The target is the bacterial VapC toxin protein.

Target sequence: MINNYILDTNICIYIINQSPQNVLKKFHELDYRQISISIITYGELFYGISKGHNFAKSKISLDKFTQNIRIIPIDSDVAKHYGDIRAKLSKQGNIIGNNDLWVAAHACSLGATLISNNLKEFERVPGLKTENWVG

Starting minibinder sequence: QSEFEEMRDLALEIAERHKARFAELGGDVQAFYSDIIEKAKNGTLENPYDRLWDLRRGIRKYLEELEKYRQ

All structures and binding effects described here are predicted by computation, not measured.

Problem: The starting design is the first reference, the design a variant is compared with. What does R60Q, in binder helix 3, do?

Solution: Computed binding stays about level, and the reference stands. Gln60 keeps the packing against target Tyr32 but lacks the arginine's hydrogen bond to the backbone of target Gln67, while binder Ile59 gains contact with target Asp31. The bond seems dispensable, or its loss is offset.

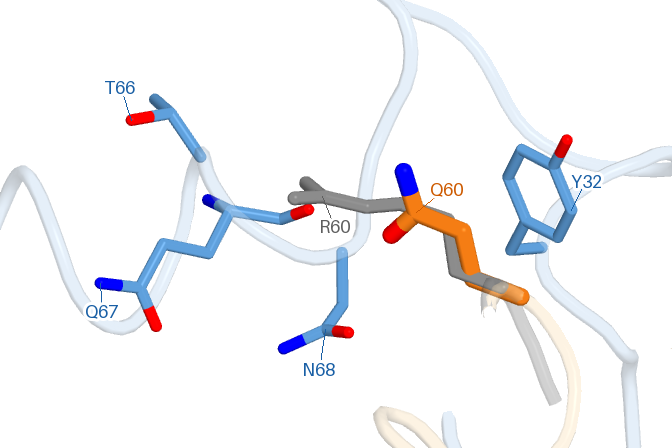
R60Q near target Tyr32, Gln67 and Asn68, with the old side chain gray, the new one orange and target residues blue. Only one of the repeated predictions is pictured each time, with dashes for its possible hydrogen bonds; the description keeps to bonds found in a majority of the models.

Problem: R56K exchanges one positive side chain for another in helix 3. How does the variant fare?

Solution: It is a poorer predicted binder. Binder Arg56 hydrogen-bonds to the backbone of target Phe27 and Leu30 and rests against Phe27 and Asn68. The lysine variant cannot be placed reliably, so its contacts are unknown, but a single amino group may be unable to replace arginine's broad array of hydrogen-bond donors.

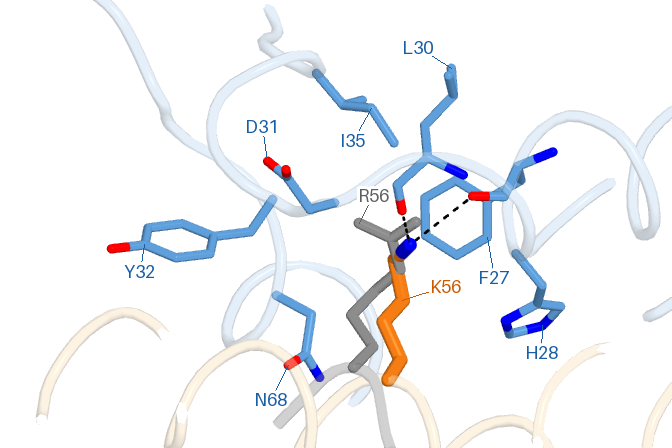
R56K with target Phe27, Leu30 and Asn68.

Problem: Does L63I, farther along helix 3, alter predicted affinity?

Solution: Not appreciably, and Leu63 stays. Both isomers lie against target Arg33, apparently offering it much the same nonpolar surface.

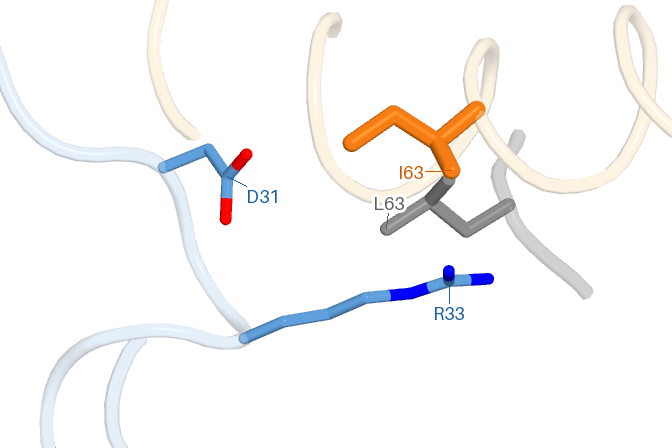
L63I beside target Asp31 and Arg33.

Problem: What happens when L63D puts a negative charge at the same position?

Solution: Computed binding goes up, and this variant becomes the reference. Asp63 replaces simple packing with a salt bridge to target Arg33, while binder Glu67 loses its own bridge to that residue. The new pairing seems to outweigh both this loss and the nearby like charge of target Asp31.

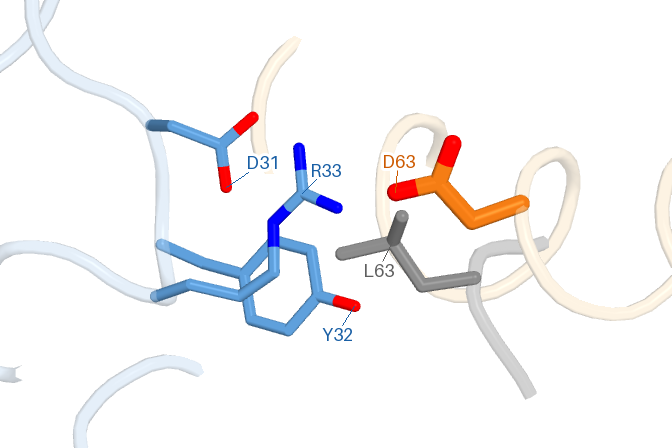
L63D with target Asp31, Tyr32 and Arg33.

Problem: R57Y brings an aromatic ring into helix 3. What is the effect?

Solution: Expected affinity is essentially unchanged, so Arg57 remains. The arginine touches target Asn68, whereas tyrosine touches Gln67. Elsewhere, backbone hydrogen bonds appear between binder Glu3 and target Gln21 and between binder Arg56 and target Asn68, but binder Asp50 loses its salt bridge to target Lys64. These shifts may cancel.

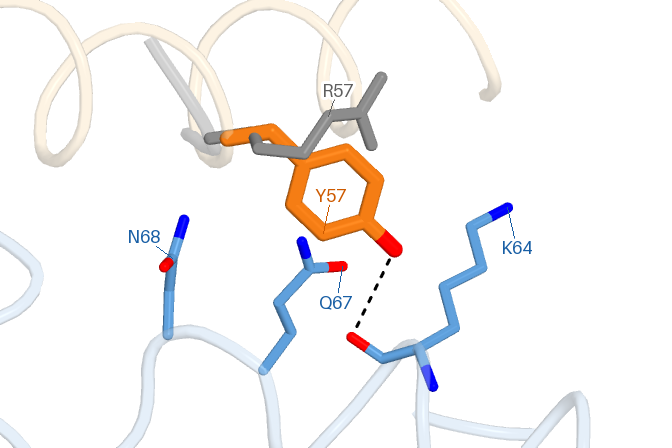
R57Y near target Lys64, Gln67 and Asn68.

Problem: How does D50E, which lengthens an acidic side chain in helix 3, compare with the reference?

Solution: The variant is a comparable predicted binder and is not adopted. Either acid forms a salt bridge with target Lys64, whose flexible side chain can probably accommodate both lengths.

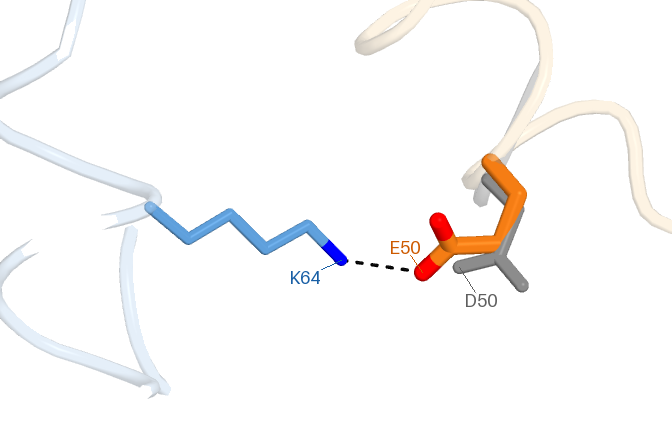
D50E beside target Lys64.

Problem: What follows from R60M, which makes this helix 3 position nonpolar?

Solution: The substitution is expected to enhance affinity and is carried forward. In the reference, Arg60 packs only against target Tyr32, while Met60 reaches Asn68 as well. Binder Arg56 and Asp63 also settle against Tyr32, and binder Glu3 gains a backbone hydrogen bond with target Gln21. Since glutamine makes little difference in the starting design, the benefit probably reflects nonpolar packing more than removal of the charge.

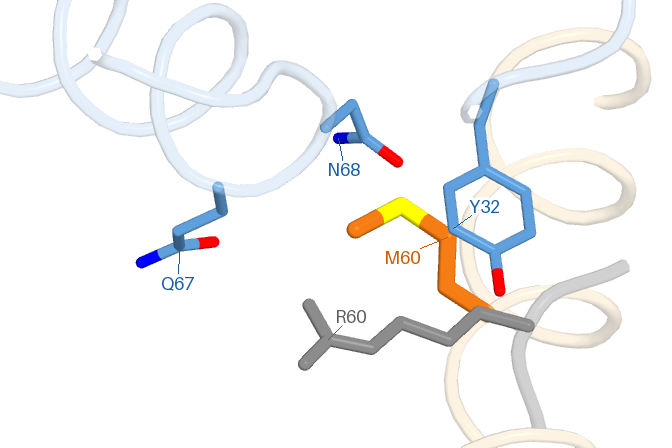
R60M with target Tyr32, Gln67 and Asn68.

Problem: Next door, I59S replaces a branched hydrophobic residue with a small polar one. How does computed binding respond?

Solution: It goes up, and Ser59 joins the reference. Both residues contact target Tyr32, so the contacts alone do not explain the gain. A smaller side chain may let the helix sit more comfortably against the ring.

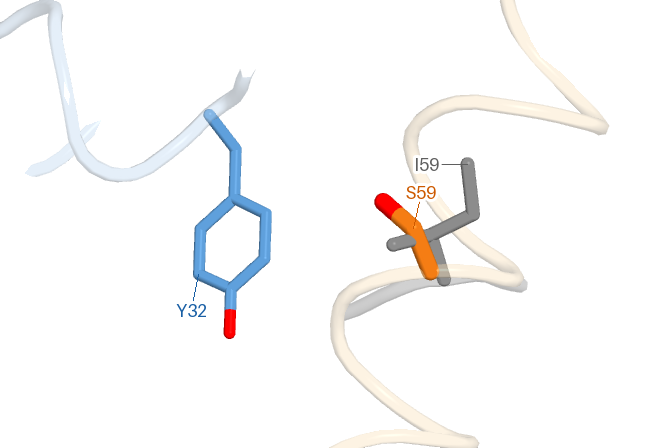
I59S beside target Tyr32.

Problem: R56Q places a neutral amide in helix 3. What is predicted?

Solution: The variant is a far poorer predicted binder. Gln56 still touches target Phe27 and hydrogen-bonds to Asn68, but it gives up arginine's bonds to the Phe27 and Leu30 backbone and its contact with Tyr32. Binder Trp53 also shifts from target Asn68 toward Lys64 and Phe65. The lost backbone bonds are the likeliest cost.

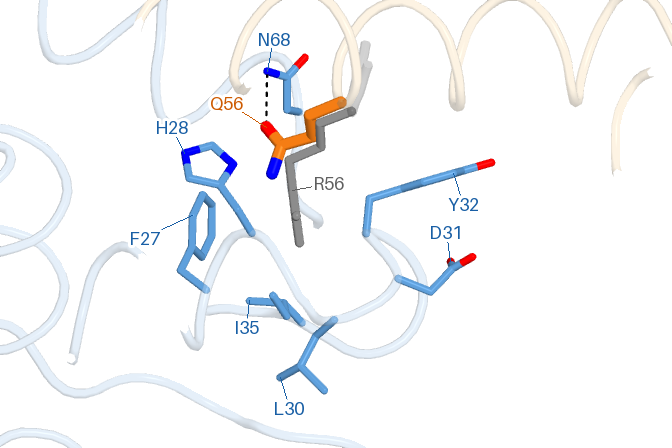
R56Q among target Phe27, Leu30, Tyr32 and Asn68.

Problem: What does D63S, leaving a small uncharged residue in helix 3, do?

Solution: It is expected to reduce affinity, so Asp63 is retained. Serine stays against target Tyr32 but has neither the hydrogen bond that aspartate now makes to it nor the salt bridge to target Arg33. Binder Ser59 also loses touch with Tyr32. This suggests that the carboxylate itself matters, beyond mere polarity.

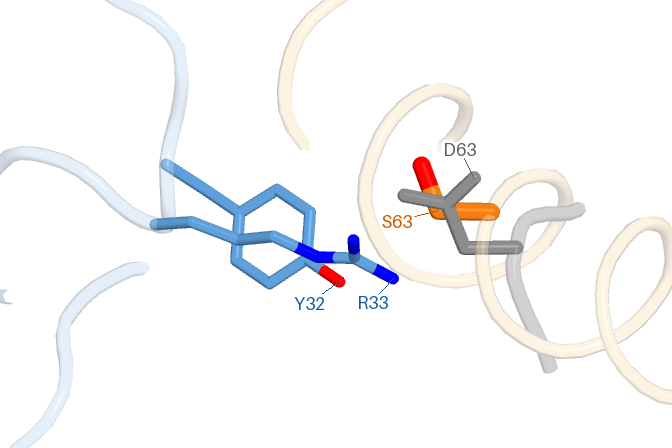
D63S with target Tyr32 and Arg33.

Problem: In helix 1, E3Q removes a negative charge. Does computed binding move?

Solution: It holds steady, and the reference is unchanged. Glutamine preserves both the packing and the backbone hydrogen bond with target Gln21, neither of which should require a charge.

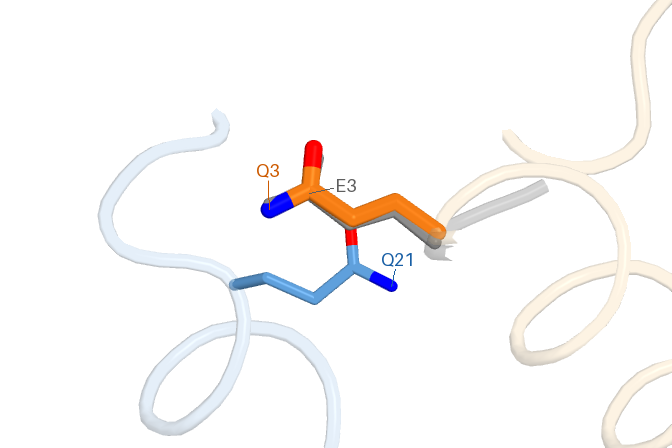
E3Q beside target Gln21.

Problem: L52Q swaps a helix 3 leucine for a polar residue of similar size. How does this variant rank?

Solution: Computed binding goes down sharply. Binder Leu52 lies against target His28, and no dependable bound arrangement emerges for the variant. A plausible reading is that the histidine ring needs a nonpolar partner here, whereas an amide would shed water without adequate compensation.

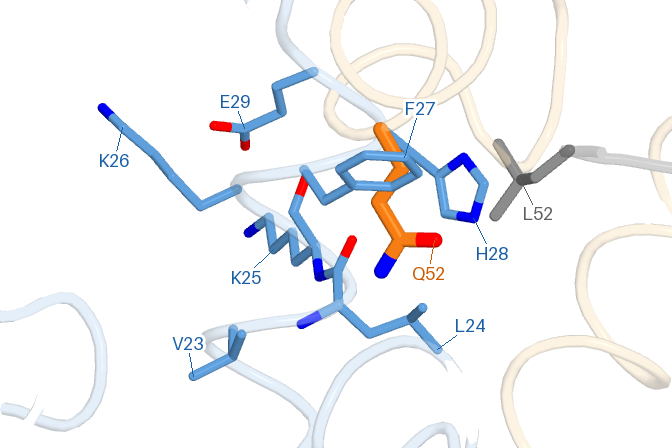
L52Q, with the variant laid onto the earlier design's pose, near target Leu24, Phe27 and His28.

Problem: What is the result of reversing a helix 3 charge with R56E?

Solution: A large reduction in affinity is expected. Glu56 only grazes target His28, Tyr32 and Asn68, and a carboxylate cannot donate the hydrogen bonds that arginine gives to the target backbone. Binder Glu3 and Glu6 also lose hydrogen bonds with target Gln21. New contacts elsewhere, including a salt bridge from binder Asp50 to target Lys64, evidently fail to compensate.

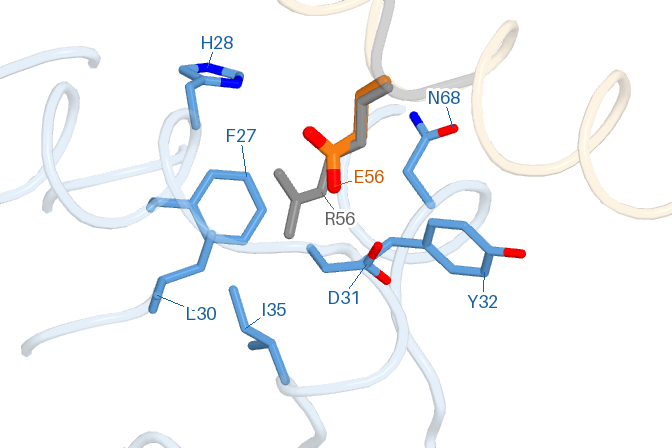
R56E among target Phe27, His28, Leu30, Tyr32 and Asn68.

Problem: E3S shortens a side chain near the start of helix 1. What does this do?

Solution: Predicted affinity is much the same, and Glu3 is kept. Serine maintains the packing and backbone hydrogen bond with target Gln21, while binder Trp53 picks up contact with target Lys64. As with glutamine, side-chain identity appears to matter little here.

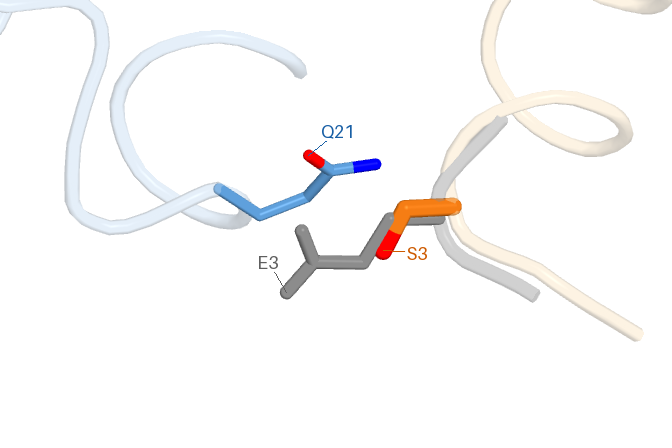
E3S next to target Gln21.

Problem: How does S59M, adding a long nonpolar side chain to helix 3, compare with the reference?

Solution: It gives a poorer predicted binder, although Met59 touches target Asp31 in addition to the Tyr32 that serine contacts. With serine ahead of both isoleucine and methionine, this spot beside an acidic loop residue seems to prefer something small or polar.

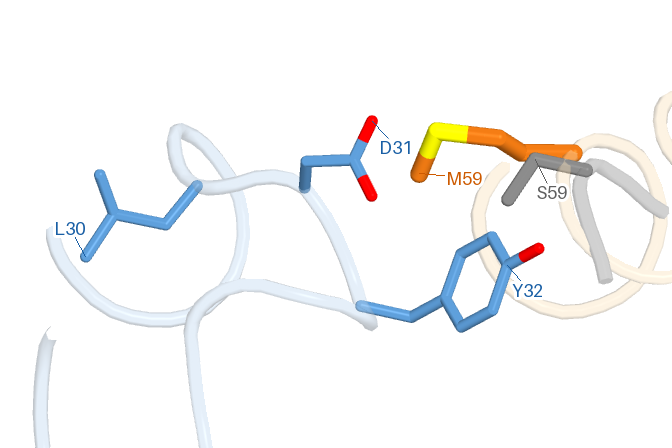
S59M with target Leu30, Asp31 and Tyr32.

Problem: W53L trades an aromatic residue in helix 3 for an aliphatic one. What happens?

Solution: Computed binding goes down. Binder Trp53 spans target Ile15, Phe27, His28 and Asn68, while leucine reaches only His28 and Asn68. Binder Arg56 gains a hydrogen bond to the Asn68 backbone, but uncovering the hydrophobic Ile15 and Phe27 probably costs more.

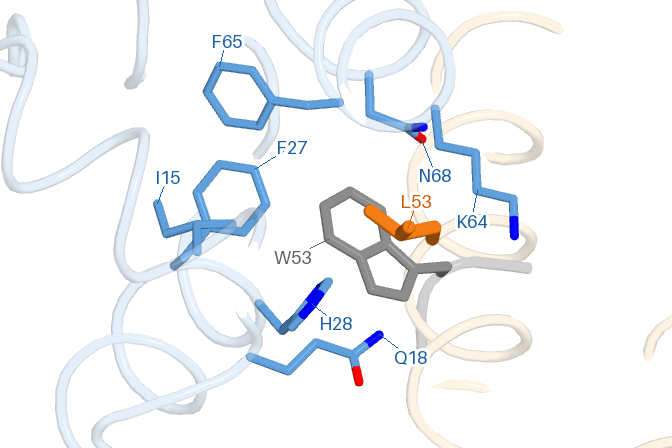
W53L among target Ile15, Phe27, His28 and Asn68.

Problem: What is the effect of L10I, an exchange of isomers in helix 1?

Solution: The variant is a much poorer predicted binder. Both residues pack against target Lys25 and Glu29, so the contacts leave the drop unexplained. Isoleucine branches closer to the backbone, which may disturb the helix or its fit.

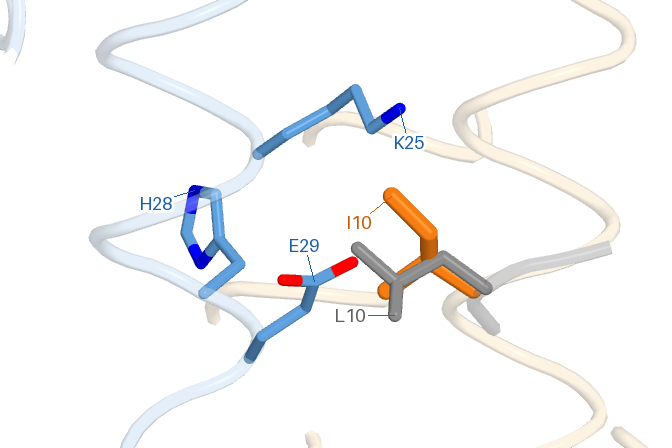
L10I with target Lys25, His28 and Glu29.

Problem: W53R puts a long, positively charged residue in helix 3. How does it fare?

Solution: This substitution is expected to reduce affinity, and Trp53 stays. Arg53 makes a backbone hydrogen bond with target Asn68, as binder Arg56 now does too, but it abandons tryptophan's contacts with target Ile15, Phe27 and His28 and lies against the similarly charged Lys64. As with leucine, lost hydrophobic coverage is a likely cause, perhaps compounded by repulsion.

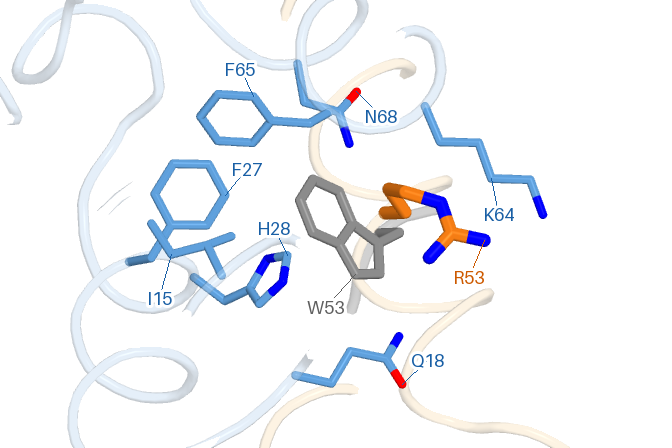
W53R near target Ile15, Phe27, Lys64 and Asn68.

The best design overall carries I59S, R60M and L63D. It is a far better predicted binder than the starting design, and its interface is modelled with confidence.

Final sequence: QSEFEEMRDLALEIAERHKARFAELGGDVQAFYSDIIEKAKNGTLENPYDRLWDLRRGSMKYDEELEKYRQ

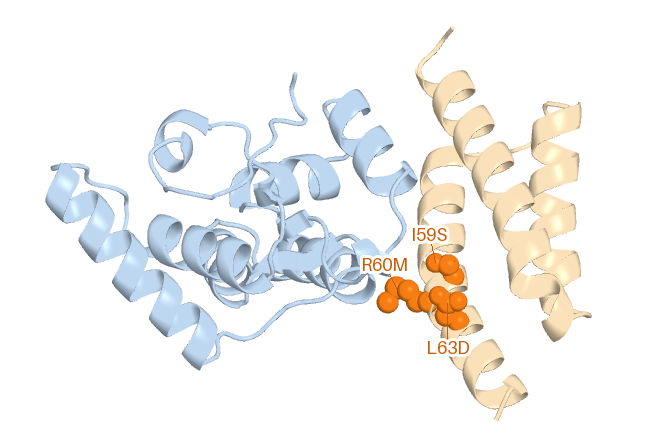
The whole final complex, with the target pale blue, the binder pale orange and the side chains changed by I59S, R60M and L63D as orange spheres.

Against this VapC surface, the predictions favor a binder anchored by helix 3. It supplies arginine at 56 to hydrogen-bond to the backbone of target Phe27 and Leu30, tryptophan at 53 to cover target Ile15 and Phe27, and leucine at 52 against target His28. Around target Tyr32 and Arg33, the favored binder residues are a small serine at 59, a nonpolar methionine at 60 and an acidic aspartate at 63. Helix 1 contributes leucine at 10 against target Lys25 and Glu29.

Binder positions 3, 50 and 57 tolerate the substitutions tried. The predictions argue against replacing binder Arg56, even with lysine, or Leu10, even with isoleucine. They also disfavor a polar residue at 52, a smaller or positively charged one at 53, nonpolar bulk at 59 and loss of the acid at 63.